# Antibody mutations against a RelE/ParE family toxin

The target is a type II toxin-antitoxin system RelE/ParE family toxin from Actinomycetes.

Target sequence (residues cited without a prefix): MSDAWTWHFNPDFDHVAAGLPLEVVSEVERLAEQLAVLGDTAAAAGRGSSHGDGLRTLDIFGGRGFFVYIAMDRMRMIFIVRVVWPH

Starting antibody Fv (heavy chain H: and light chain L:, each numbered sequentially): VH: QVQLVQSGAEVKKPGASVKVSCKASGYNLDGSTFNWVRQAPRQGLEWMGMILWVFGIARYAQKFKDRVTMTRDTSTSTVYMELSSLRSEDTAVYYCARMLVGPRSLQLTDYWGQGTLVTVSS VL: DIVMTQTPLSLSVTPGQPASISCRSSESLLNDKGLTYLYWYLHKPGQPPQLLIYLVSNRFSGVPDRFSGSGSGTDFTLKISRVEAEDVGVYYCMQSLKVPYTFGGGTKVEIK

Co-folded model of the target and the binder:
Amino acid sequence: MSDAWTWHFNPDFDHVAAGLPLEVVSEVERLAEQLAVLGDTAAAAGRGSSHGDGLRTLDIFGGRGFFVYIAMDRMRMIFIVRVVWPH
Amino acid sequence: QVQLVQSGAEVKKPGASVKVSCKASGYNLDGSTFNWVRQAPRQGLEWMGMILWVFGIARYAQKFKDRVTMTRDTSTSTVYMELSSLRSEDTAVYYCARMLVGPRSLQLTDYWGQGTLVTVSS
Amino acid sequence: DIVMTQTPLSLSVTPGQPASISCRSSESLLNDKGLTYLYWYLHKPGQPPQLLIYLVSNRFSGVPDRFSGSGSGTDFTLKISRVEAEDVGVYYCMQSLKVPYTFGGGTKVEIK
């Protein structure tokens, strides 16, 4: 298996992103690409609890929305698990 | 169109530090990662590390990890590379290079600064 | 670290003749999404490096169609169908699949 990191909607696109404006999905995808470039330091980009659940949050569009992700080091994968766009 | 303008040549003594700047202009930098690459005399290109513009977080080649710091200043659209504990073998031209991180996992290093000669001599 | 090996180390080419440069990586440059992170750069005297080919075979904007890239996995080739005087310089392959990003040792192209 390659050491390169990838990102994925988890469980899939429809559960996480269906119905969102295209611009919101595009921004989440753009940030997810950059999280994959960070790789094993991707958790540092987001905010989250120190209680060890592994979930991290990143704002989109200056805080108008956000998404939740987890970086799975053993799998070398970033999972996007929730997108919140209250507009 | 992105343009990268680097700070001028530097002459340093062994043990000193150097901080090279790279000012980006032209476009929104949110999708950008900035690589630092050097070339010593009669040598090839050597990647030193990168900083992701949107996060301000750097990744370093292991060889330089203890001596290099990469930072950015959003207010001036400038990235910096600081190399400490300079040795004669650090004499090189230092380049910044913009890598676009785009959709469908595109990575494209499309713009390079003009280079900054750093000479380390006793 | 992924080692990138270029051959030949130098080429002396009659203007108008073809040139071919080989690059081999110590491991596959293919990611899990089917992209191969192999790039070609030209470093002309007195200029910064410039991008020629991205993701194996895509010509960057403004690059003449006499340049072409090919290959897969670990074995890659840059071809110049007709070498011109402006093509003189050192050609590098590079990978960005994983950190540290690494370059080949370079191939110097000269006109004879």

All structures and binding outcomes here are computed predictions, not laboratory measurements.

## L:K33L

Q: In CDR-L1, L:K33 hydrogen-bonds to the backbone of target W7. What does leucine do here?

A: Computed binding is about the same, and the parent sequence stays. Leucine makes no lasting contact, which suggests that this hydrogen bond is dispensable.

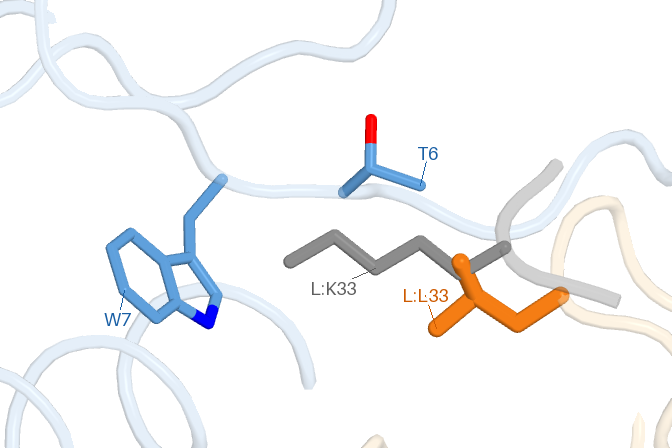
L:K33L beside T6 and W7, with the old side chain gray, the new one orange and target residues blue. Throughout, dashed lines are the polar contacts of just the one model drawn; some don't hold up in repeat predictions, and the text doesn't count them.

## H:S105G

Q: H:S105 in CDR-H3 has side-chain and backbone hydrogen bonding with target E33. What if it becomes glycine?

A: Computed binding goes down, so serine stays. The mutant has no reliable modelled pose. Losing the hydroxyl that engages E33 is a plausible cause, and glycine may also loosen the loop.

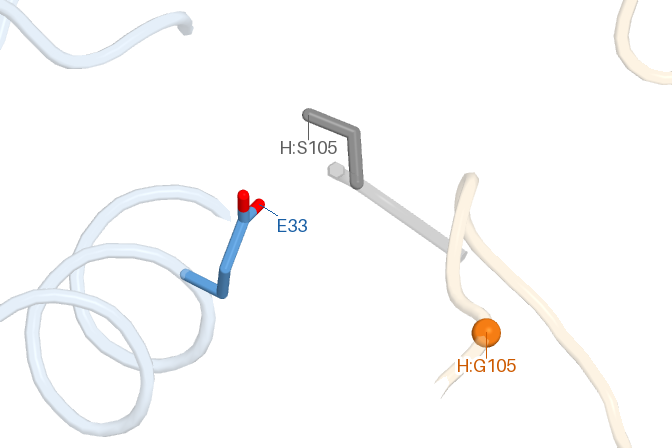
H:S105G near target E33, overlaid on the parent's pose.

## H:S105A

Q: Alanine keeps a small side chain but lacks the hydroxyl that H:S105 offers E33. How does it fare?

A: The predicted effect is negative, and the mutation is dropped. Again the pose is uncertain. Since alanine lacks glycine's flexibility, the missing polar group is the likelier explanation for both mutants.

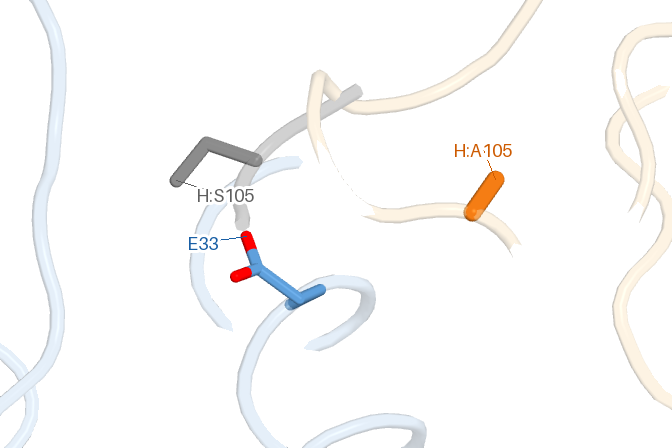
H:S105A near target E33, overlaid on the parent's pose.

## H:F55L

Q: H:F55 in CDR-H2 rests against L31, Q34, L35, L38, A45 and L58. What happens with leucine?

A: The mutation is predicted to diminish binding and is not kept. The antibody cannot be placed with confidence. Leucine is hydrophobic, but probably too small to cover this largely nonpolar patch.

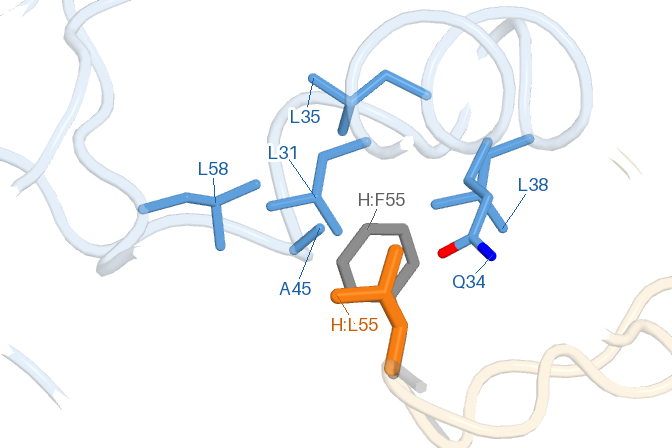
H:F55L with target L31, Q34, L35, L38, A45 and L58.

## H:F55Y

Q: Tyrosine adds a hydroxyl to the ring that H:F55 sets against that same patch. What is the effect?

A: Computed binding goes down, and phenylalanine remains. No dependable pose emerges, but the hydroxyl may be costly to bury among leucines. Taken with H:F55L, this suggests that both shape and nonpolar character matter.

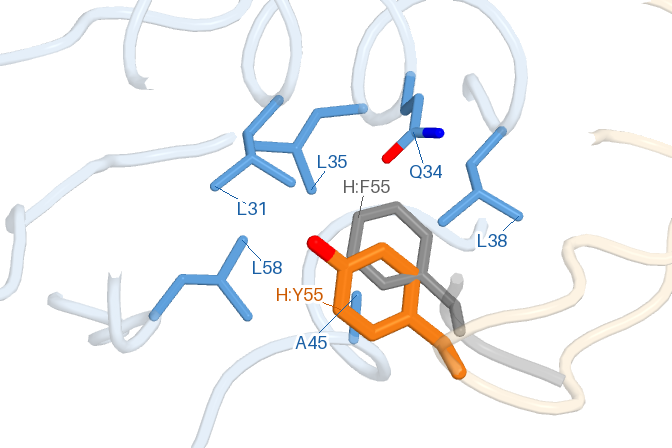
H:F55Y with target L31, Q34, L35, L38, A45 and L58.

## H:Q107R

Q: H:Q107 in CDR-H3 only grazes V37. What does arginine change?

A: It is predicted to boost binding greatly, and the mutant becomes the parent sequence. H:R107 forms a salt bridge with E33 and lies against V37. Its positive tip and long stem likely suit these acidic and nonpolar neighbors, a helical turn apart.

Elsewhere, L:K33 gains packing with W7 and L:K98 with A4, while H:V54 loses its packing with L31 and H:S105 its backbone hydrogen bond to E33.

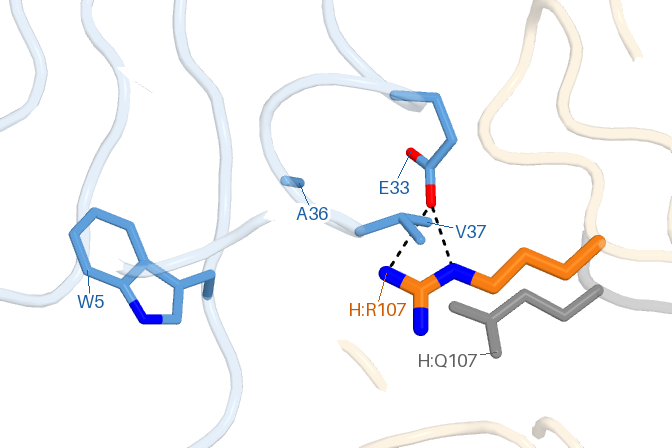
H:Q107R with target W5, E33, A36 and V37.

## H:L52S, H:M99V, H:P103F and H:S105R

Q: H:L52 in CDR-H2 sits against Q34, V37 and L38. In CDR-H3, H:M99 brushes V37, H:P103 rests on S26 and R30, and H:S105 hydrogen-bonds to E33. What if all four change?

A: The predicted effect is negative, so the parent sequence stands. H:S52 retains only L38, H:V99 has no stable contact, and H:F103 just reaches R30. H:R105 lies against W7 and E33 and hydrogen-bonds to the W7 backbone, while L:K33 trades W7 for target H8. Reduced packing along the helix may explain the decline, but no single mutation can be blamed.

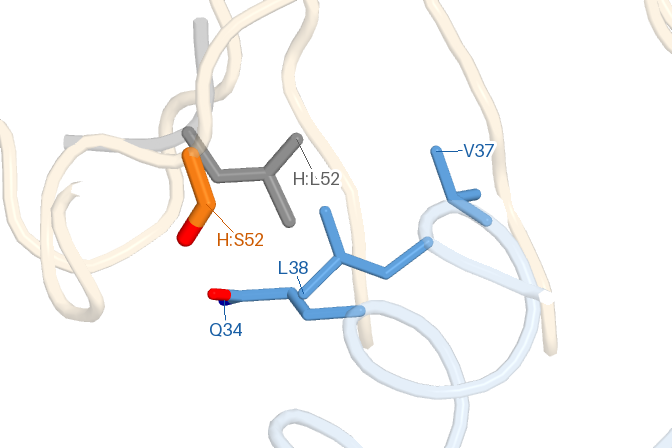
H:L52S with target Q34, V37 and L38.

## H:G102F

Q: H:G102 in CDR-H3 lightly touches E29, R30 and E33. How does phenylalanine fare there?

A: Computed binding goes down sharply, and glycine is retained. The ring finds no lasting contact. The loop may need glycine's small size or backbone freedom to fit beside the helix.

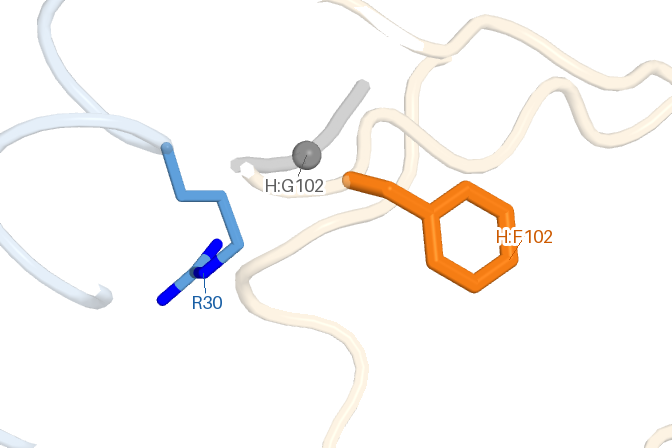
H:G102F near target R30.

## H:S105N

Q: H:S105 still hydrogen-bonds to E33 through its side chain. What happens with asparagine?

A: The predicted effect is neutral, so serine stays. H:N105 preserves the bond, although H:F55 loses packing with Q34 and L:K33 with W7. Alongside glycine and alanine, this suggests a preference for a compact hydrogen-bond donor.

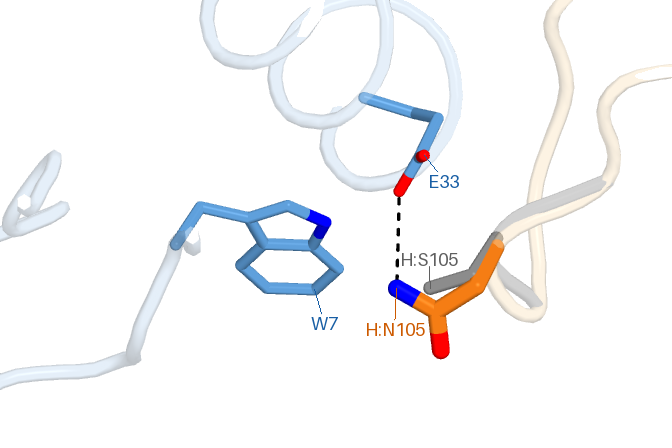
H:S105N with target W7 and E33.

## H:D30Q

Q: H:D30 in CDR-H1 makes backbone hydrogen bonds to target R30 and Q34. What does glutamine do?

A: Computed binding goes up, and H:D30Q joins H:Q107R in the parent sequence. The same backbone bonds persist. A negative charge is removed, but the contacts do not explain the gain.

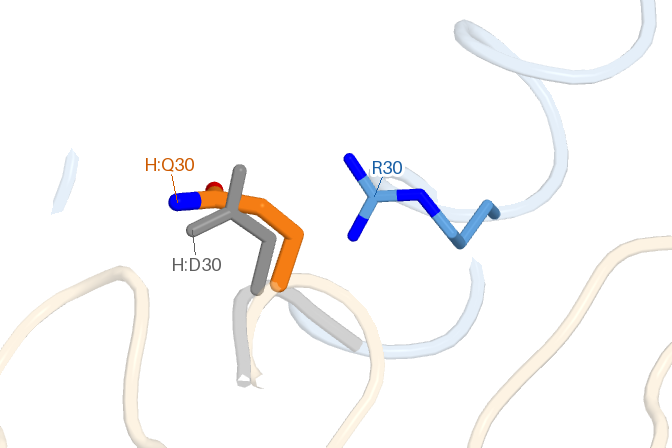
H:D30Q near target R30.

## H:S32Y

Q: H:S32 in CDR-H1 has only glancing contact with Q34. What if it becomes tyrosine?

A: Computed binding holds roughly level, leaving the parent sequence unchanged. Tyrosine also only grazes Q34, so its bulk seems to be tolerated without adding to the interface.

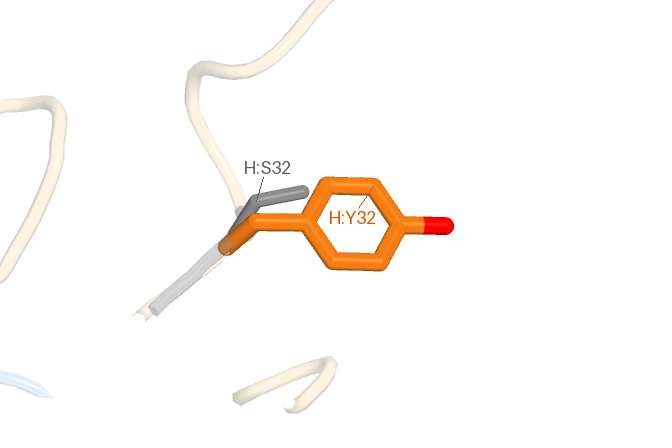
H:S32Y, with no target residue close enough to show.

## H:V54I, H:G102R, H:R107D and L:K98V

Q: H:V54 in CDR-H2 brushes L31 and Q34, and H:G102 skims E29, R30 and E33. H:R107 pairs with E33 and lies against V37. L:K98 in CDR-L3 rests on D3 and A4, forming a salt bridge with D3. How does this combination fare?

A: It is predicted to diminish binding greatly and is discarded. H:D107 loses hold of the target, while H:R102 takes over the E33 salt bridge and V37 packing, and H:R104 pairs with E29. H:I54 remains marginal, and L:V98 keeps the packing without the salt bridge. Placing an acid near E33 and replacing H:G102 are plausible costs, though this mutant cannot separate them.

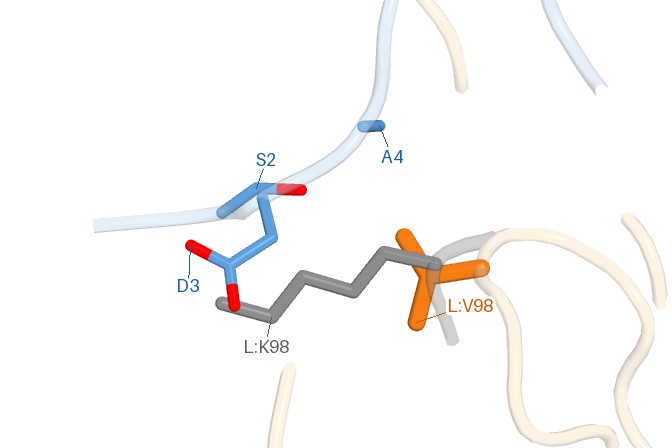
L:K98V with target S2, D3 and A4.

## H:T33G

Q: H:T33 in CDR-H1 has no consistent target contact. What follows from removing its side chain?

A: Predicted binding is essentially unchanged, and threonine stays. Glycine has no consistent contact either. H:V101 gains a backbone hydrogen bond to Q34 while H:F55 loses packing with L31 and L35, shifts that may offset each other.

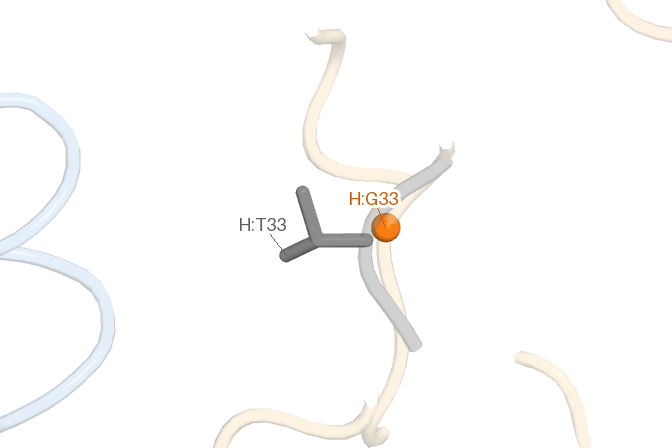
H:T33G, with no target residue close enough to show.

## H:G31S, H:L52R, H:G102A and L:K33S

Q: H:G31 in CDR-H1 grazes R30 and Q34, and H:G102 skims E29, R30 and E33. H:L52 sits against Q34, V37 and L38, while L:K33 rests on W7 and bonds to its backbone. What do these mutations do together?

A: The predicted effect is strongly negative, and none is kept. The pose is too uncertain to assign contacts. A charge at the hydrophobic H:L52 site or crowding at H:G102 could contribute, but neither is tested alone here.

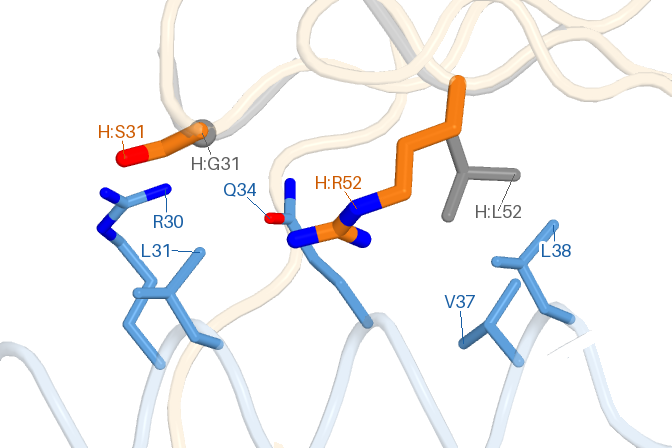
H:L52R and H:G31S with target R30, L31, Q34, V37 and L38, overlaid on the parent's pose.

## H:G31L, H:P103D, H:L106Y and L:E27N

Q: H:G31 brushes R30 and Q34, H:P103 rests on S26 and R30, and H:L106 in CDR-H3 just reaches E33. L:E27 in CDR-L1 lies near the similarly charged D3. What happens when all are replaced?

A: Computed binding goes down steeply, so the parent sequence stands. H:L31 and H:D103 both lie against R30, while H:Y106 and L:N27 make no stable contact. H:R59 gains packing with T41 and H:V101 a backbone bond to Q34, but H:L52 and H:R107 both lose packing with V37. Replacing glycine and proline may reshape the loops, although the individual effects are unresolved.

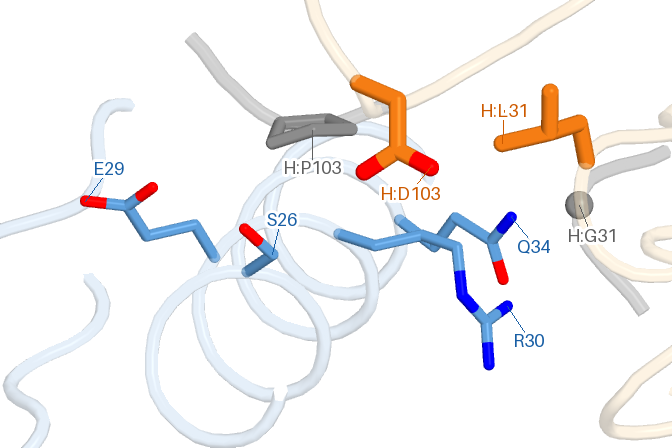
H:P103D and H:G31L with target S26, E29, R30 and Q34.

## H:R107T

Q: H:R107 forms a salt bridge with E33 and lies against V37. What does threonine do in its place?

A: It is predicted to diminish binding greatly, and arginine remains. No trustworthy pose is obtained. Like glutamine and aspartate, threonine lacks the reach and positive charge that this position appears to favor.

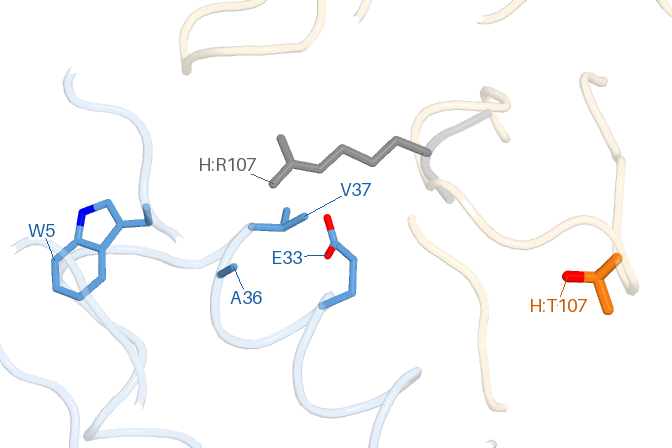
H:R107T with target W5, E33, A36 and V37, overlaid on the parent's pose.

## H:Q30D, H:S32Y, H:V54K and L:K98V

Q: H:Q30 makes backbone hydrogen bonds to R30 and Q34. H:S32 grazes Q34, H:V54 brushes L31 and Q34, and L:K98 rests on D3 and A4 with a salt bridge to D3. What is the combined effect?

A: The predicted effect is positive, and this mutant becomes the parent sequence. H:K54 lies against L31, probably through its hydrocarbon stem. H:D30 keeps the backbone bond to Q34 only, H:Y32 has no lasting contact, and L:V98 stays against D3 and A4 without the salt bridge. H:L52 loses packing with V37, and H:F55 with L31 and Q34.

The contacts do not clearly explain the gain, and no single mutation can be credited. It comes even though H:D30Q, favorable on its own earlier, is reversed.

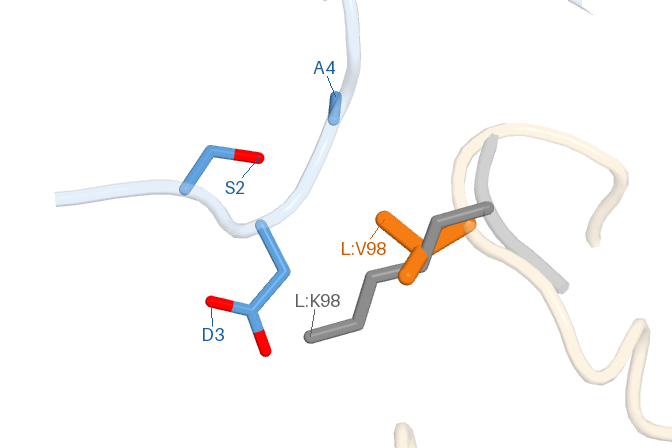
L:K98V with target S2, D3 and A4.

## The resulting design

This last mutant is the best overall, with far stronger predicted binding than the start and a confidently modelled interface. It differs from the start by H:S32Y, H:V54K, H:Q107R and L:K98V.

Final sequence: VH: QVQLVQSGAEVKKPGASVKVSCKASGYNLDGYTFNWVRQAPRQGLEWMGMILWKFGIARYAQKFKDRVTMTRDTSTSTVYMELSSLRSEDTAVYYCARMLVGPRSLRLTDYWGQGTLVTVSS VL: DIVMTQTPLSLSVTPGQPASISCRSSESLLNDKGLTYLYWYLHKPGQPPQLLIYLVSNRFSGVPDRFSGSGSGTDFTLKISRVEAEDVGVYYCMQSLVVPYTFGGGTKVEIK

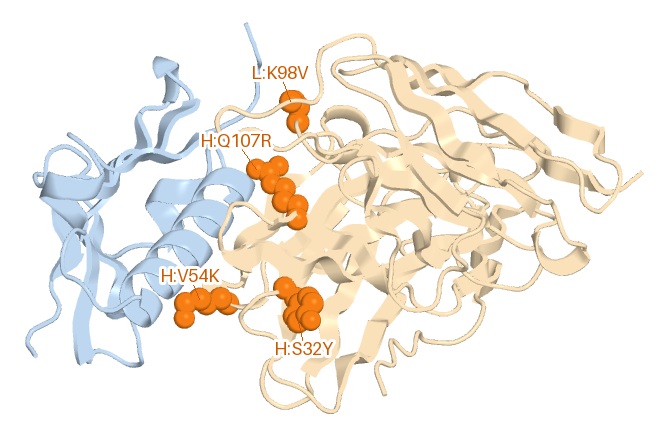
The final complex, with the target pale blue, the antibody pale orange and side chains that differ from the start as orange spheres.

## What this target wants from a binder

The predictions favor a long, positive side chain at H:107, where arginine reaches both E33 and V37. Beside it, they favor a compact hydrogen-bond donor for E33 at H:105, either serine or asparagine.

They also favor hydrophobic coverage around L38, A45 and L58, with phenylalanine preferred at H:55. H:M50, H:L52, H:I57 and H:V101 supply the surrounding packing, and H:R59 bonds to the backbone of V37 and L38. The light chain meets the stretch from D3 to W7, where neither the L:K33 hydrogen bond nor the L:K98 salt bridge appears essential.

The predictions disfavor shortening and neutralizing H:R107, removing the donor at H:105, putting leucine or tyrosine at H:55, and adding bulk at H:G102. Polar replacements for H:L52 and changes to H:G31 or H:P103 also look risky, though that evidence comes only from combined mutations.